Interviewer: The target is a DUF2493 domain-containing protein from Runella, possibly just one domain of it, and the binder is an antibody Fv, numbered sequentially along each chain.

Target: MRTAIIGTRTANTKHYTQLCKMCDVLATLGGITEVISGGASGADALAERYAKENGLKITVIPADWKTHGKAAGPMRNTEIIEACDQVVALWDGKSTGTADTIRKAKQAGKQVYILRYDETPKVGEQMTLF

Starting design: VH: QVQLQQSDAELVKPGASVKISCKASGYTFTFGVMHWVKQKPEQGLEWIGYILVYFGETKYNEKFKGKATLTADKSSSTAYMQLNSLTSEDSAVYFCKMDPPGYWGQGTTLTVSS VL: DIVMTQSQKFMSTSLGNRVSVTCKASQNVNNALAWFQQKPGQSPKTLIYSATKRASGVPDRFTGSGSGTDFTLTINNVQSEDLAEYFCQQFNGNQQTFGGGTKLEIK

How does it sit?

Designer: Mostly through VH. VH F31, V33, Y50, L52, Y54, F55 and P100 cover a largely hydrophobic patch around target M22, V25, L29, Y113 and L115. VH E57 hydrogen-bonds to target Y113, while VH D99 and VL F91 meet target T28. All structures and binding effects here are a model's estimates, not measurements.

Interviewer: The first step is VH T30E, G32N and Y50R. Y50 rests on target L29, while T30 and G32 graze target E125 and V25.

Designer: Computed binding is essentially unchanged, so the parent sequence stays. VH R50 still lies against target L29, perhaps using its aliphatic stem in place of the ring.

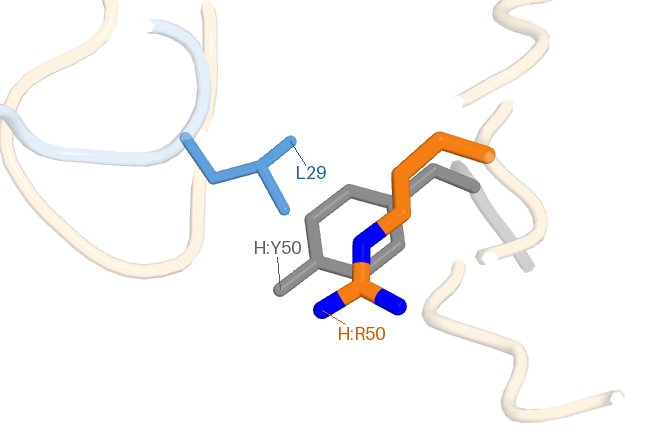
VH Y50R beside target L29, with the old side chain gray, the new one orange and target residues blue. Each close-up shows one of several predicted models, with close polar atoms joined by dashes; the description keeps to bonds found in a majority of the models.

Interviewer: What about VH F29D and F31Y? F29 has no steady contact, and F31 touches target Q18, K21 and M127.

Designer: Computed binding goes up, and this becomes the parent sequence. The pose shifts, and VH Y31 hydrogen-bonds to target Q18 while contacting M22 and L115. A ring with a polar tip plausibly suits this edge of the patch, though VH D29, without a steady partner here, may contribute.

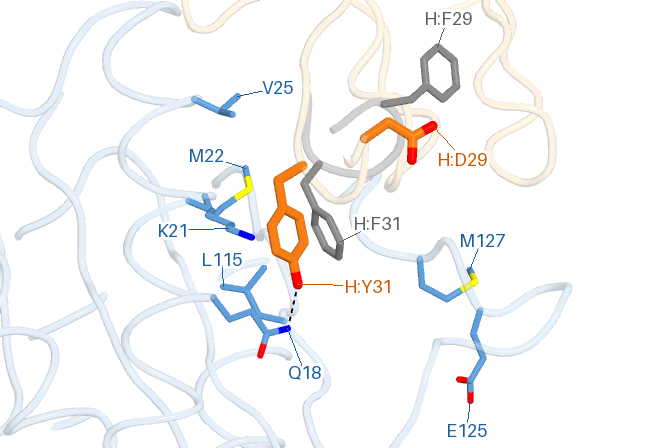
VH F31Y and F29D near target Q18, K21, M22 and L115.

Interviewer: Next are VH F55L and E57F. F55 lies against target M22 and Y113; E57 touches target Q111 and hydrogen-bonds to Y113.

Designer: The pair comes out far behind in the prediction. VH L55 loses target M22, and VH F57 keeps only target Q111. Less hydrophobic coverage and the missing hydrogen bond could both matter.

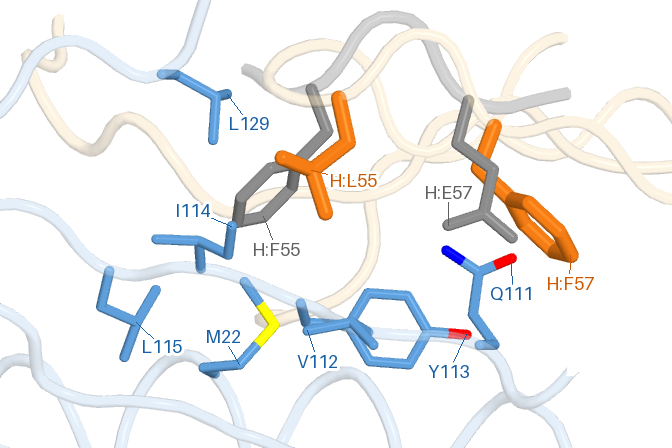
VH F55L and E57F near target M22, Q111 and Y113.

Interviewer: And VH Y31K with L52R? Y31 has its bond to target Q18, and L52 sits on target L29 and Y113.

Designer: That is expected to reduce affinity sharply. No reliable placement emerges, so I can only infer that two positive charges suit this greasy surface poorly.

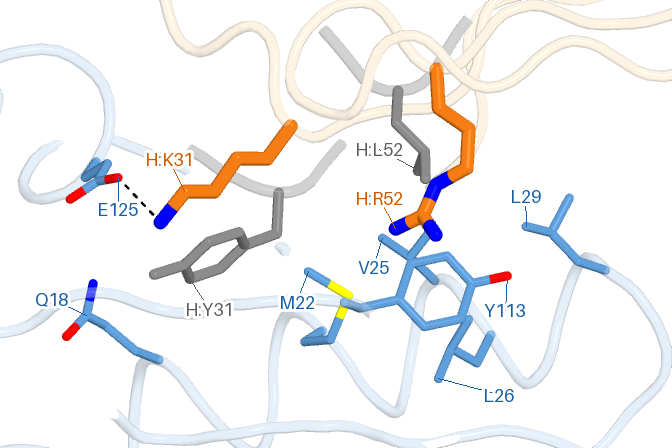
VH Y31K and L52R with target Q18, M22, L29 and Y113.

Interviewer: Suppose VH L52R comes with VH P100I and VL F91K. P100 touches target V25; F91 touches target T28 and shares a backbone hydrogen bond with G30.

Designer: Computed binding goes down steeply, and the model cannot settle on a pose. Burying charge may be costly again, but replacing proline could also loosen the loop.

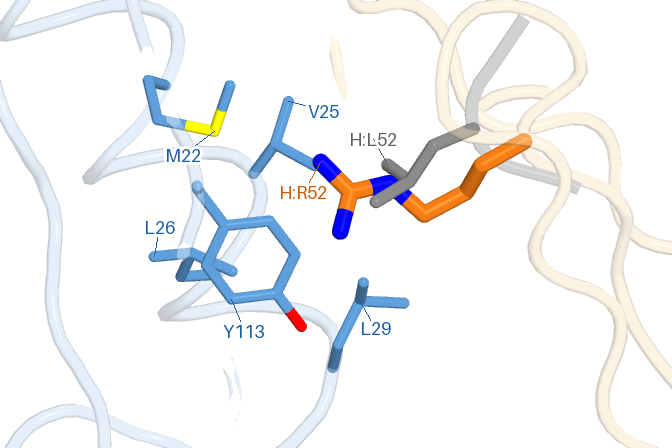
VH L52R with target V25, L26, L29 and Y113.

Interviewer: How about VH Y31P and E57D, at the residues that hydrogen-bond to target Q18 and Y113?

Designer: They are computed to be unfavorable. VH P31 touches target K21 and M22 but has no hydroxyl for Q18, and the shorter VH D57 bonds to target Q111 instead of Y113. Losing the original bonds is a likely reason.

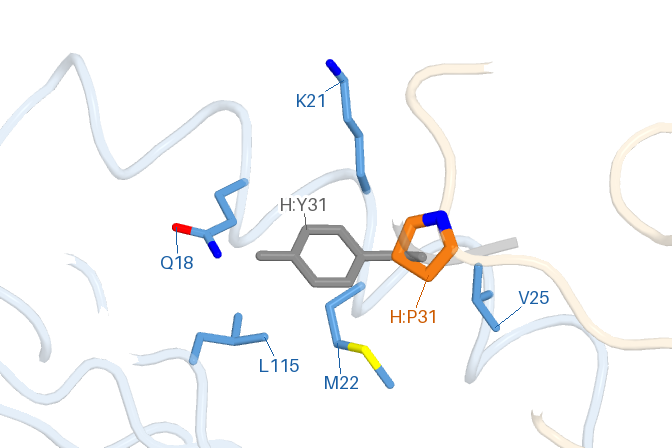
VH Y31P near target Q18, K21 and M22.

Interviewer: Then VH F55W and VL Q96I. F55 covers target M22 and Y113, while Q96 brushes target T28 and L29.

Designer: These are predicted to destabilize the complex greatly. VH W55 keeps both partners and VL I96 loses its faint contacts, which hardly explains so large a drop.

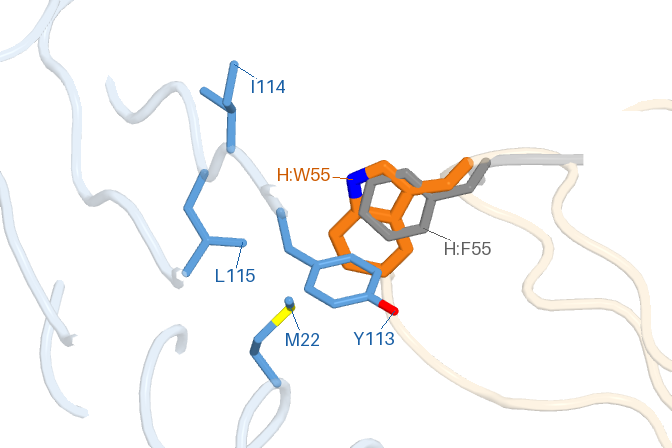
VH F55W with target M22 and Y113, the old binder laid onto the new pose.

Interviewer: What of VH L52E, Y54F and F55I? L52 and F55 flank target Y113, and Y54 currently has no steady partner.

Designer: The trio falls far behind in the prediction, with no trustworthy pose. A carboxylate among hydrophobic residues and the loss of the VH F55 ring are both plausible causes.

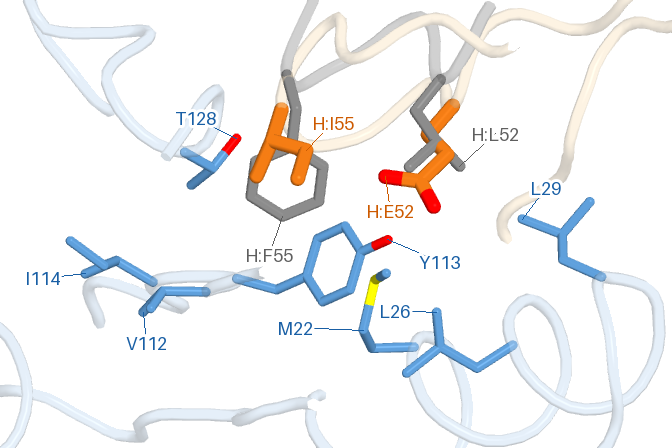
VH F55I and L52E near target M22, L29 and Y113, the variant laid onto the earlier design's pose.

Interviewer: Now VH V33I, VH Y54K and VL Q96L. V33 contacts target V25 and L29, Y54 is free, and Q96 skims target T28 and L29.

Designer: Computed binding goes down a long way. VH I33 keeps the same partners, VH K54 finds none, and VL L96 just reaches target L29. VH E57 loses its packing against target Y113, but the cause remains unclear.

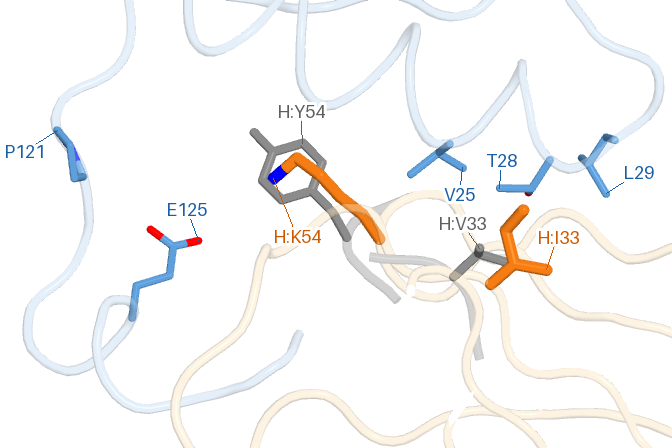
VH V33I and Y54K with target V25, L29, P121 and E125.

Interviewer: And VH V33G, L52F and P100G? Between them, the old residues cover target V25, L29 and Y113.

Designer: This set is computed to be strongly unfavorable and yields no dependable pose. The glycines probably strip away surface facing target V25 and make the loops floppier.

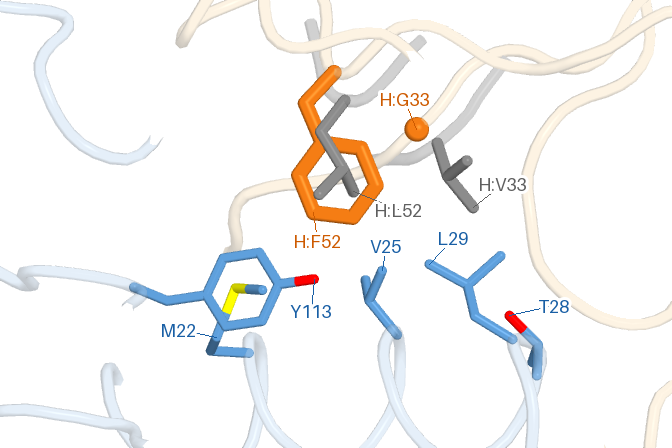
VH L52F and V33G near target V25, L29 and Y113, the variant laid onto the earlier design's pose.

Interviewer: The next step is VH T58I, VH D99E and VL F91Y. T58 has no steady contact, D99 grazes target V25 and T28, and F91 meets target T28 and G30.

Designer: Together they are expected to enhance affinity, giving a new parent sequence. VH E99 now rests against target T28, and VL Y91 spans target A27 and T28, though VH L52 eases off target Y113. Longer side chains may fit this helix end better, but none is tested alone.

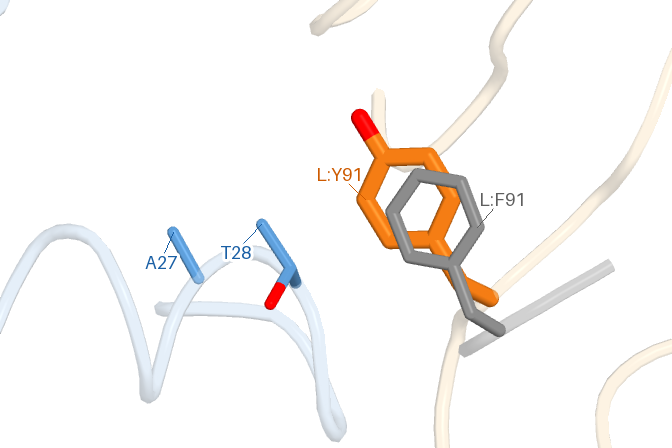
VL F91Y beside target A27 and T28.

Interviewer: What about VH G32Y, VL A32V and VL N92Y? Only N92 reaches the target, lightly, at G30.

Designer: They come out ahead in the prediction and are carried forward. VL V32 settles against target G30 and G31, whose lack of side chains likely allows a close approach. The new tyrosines make only glancing contact. The pose also shifts, bringing VH Y54 onto target M22 and L115 and VH P100 onto target T28, while VH Y31 leaves target L115.

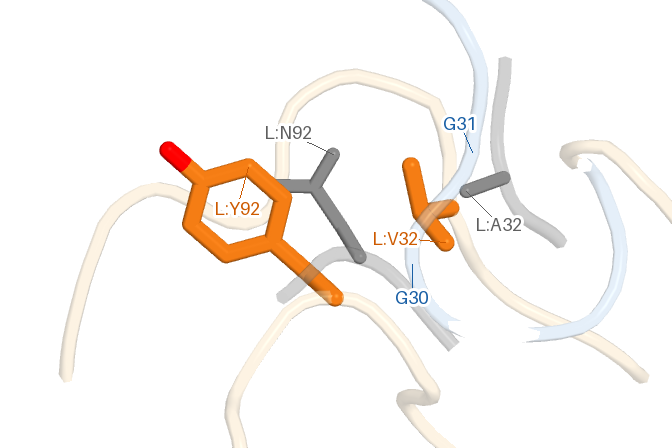
VL A32V and N92Y beside target G30 and G31.

Interviewer: Then VH Y50F and P100T. Y50 lies on target L29, and P100 on target V25 and T28.

Designer: The prediction is a much less stable complex. VH F50 keeps target L29, but VH T100 only skims the helix, and a shifted pose takes VH Y54 off target M22 and L115. I suspect the lost proline, though the missing hydroxyl could matter too.

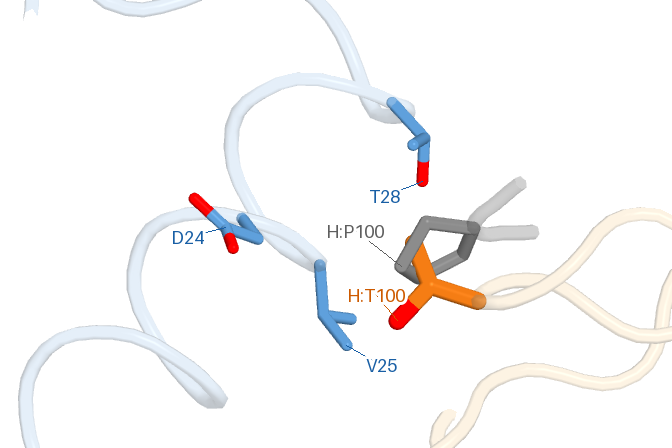
VH P100T near target D24, V25 and T28.

Interviewer: And VH L52F, VH P101H and VL N31D? L52 now lightly touches target V25, L26, L29 and Y113; the others have no steady contact.

Designer: Computed binding goes down. VH F52 presses on target M22, V25, L29 and Y113, yet VH P100 loses target T28. The larger ring, or the histidine next to P100, may disturb the fit.

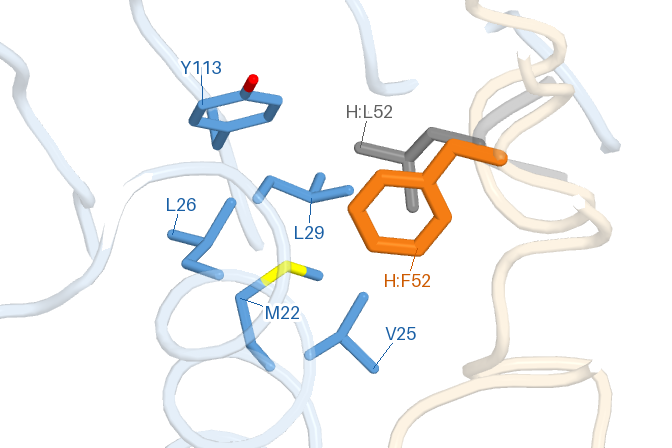
VH L52F among target M22, V25, L29 and Y113.

Interviewer: Which design is best overall?

Designer: The one from step twelve, far ahead of the start in predicted binding. It carries VH F29D, F31Y, G32Y, T58I and D99E, plus VL A32V, F91Y and N92Y. Its confidently modelled interface includes a salt bridge from VH D29 to target K21.

Final design: VH: QVQLQQSDAELVKPGASVKISCKASGYTDTYYVMHWVKQKPEQGLEWIGYILVYFGEIKYNEKFKGKATLTADKSSSTAYMQLNSLTSEDSAVYFCKMEPPGYWGQGTTLTVSS VL: DIVMTQSQKFMSTSLGNRVSVTCKASQNVNNVLAWFQQKPGQSPKTLIYSATKRASGVPDRFTGSGSGTDFTLTINNVQSEDLAEYFCQQYYGNQQTFGGGTKLEIK

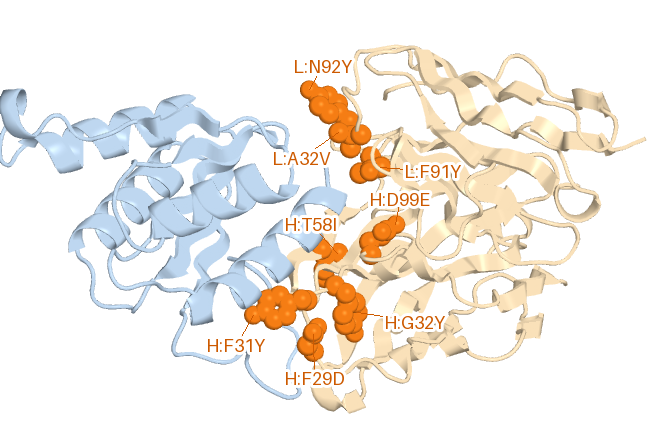
The final complex, target pale blue and binder pale orange, with side chains that differ from the start as orange spheres.

Interviewer: So what does this target want?

Designer: The predictions favor hydrophobic cover for target M22, V25, L29, Y113 and L115, from VH V33, Y50, Y54, F55 and P100, with leucine kept at VH 52. At the rim they favor polar partners: VH Y31 for target Q18, VH D29 for target K21 and VH E57 for target Y113. VH E99 and VL Y91 suit target T28, and the compact VL V32 suits target G30 and G31.

They disfavor charge or extra bulk at VH 52, giving up those rim hydrogen bonds, and replacing VH V33, F55, P100 or VL Q96. Since substitutions always come in groups, each single-position preference is an inference.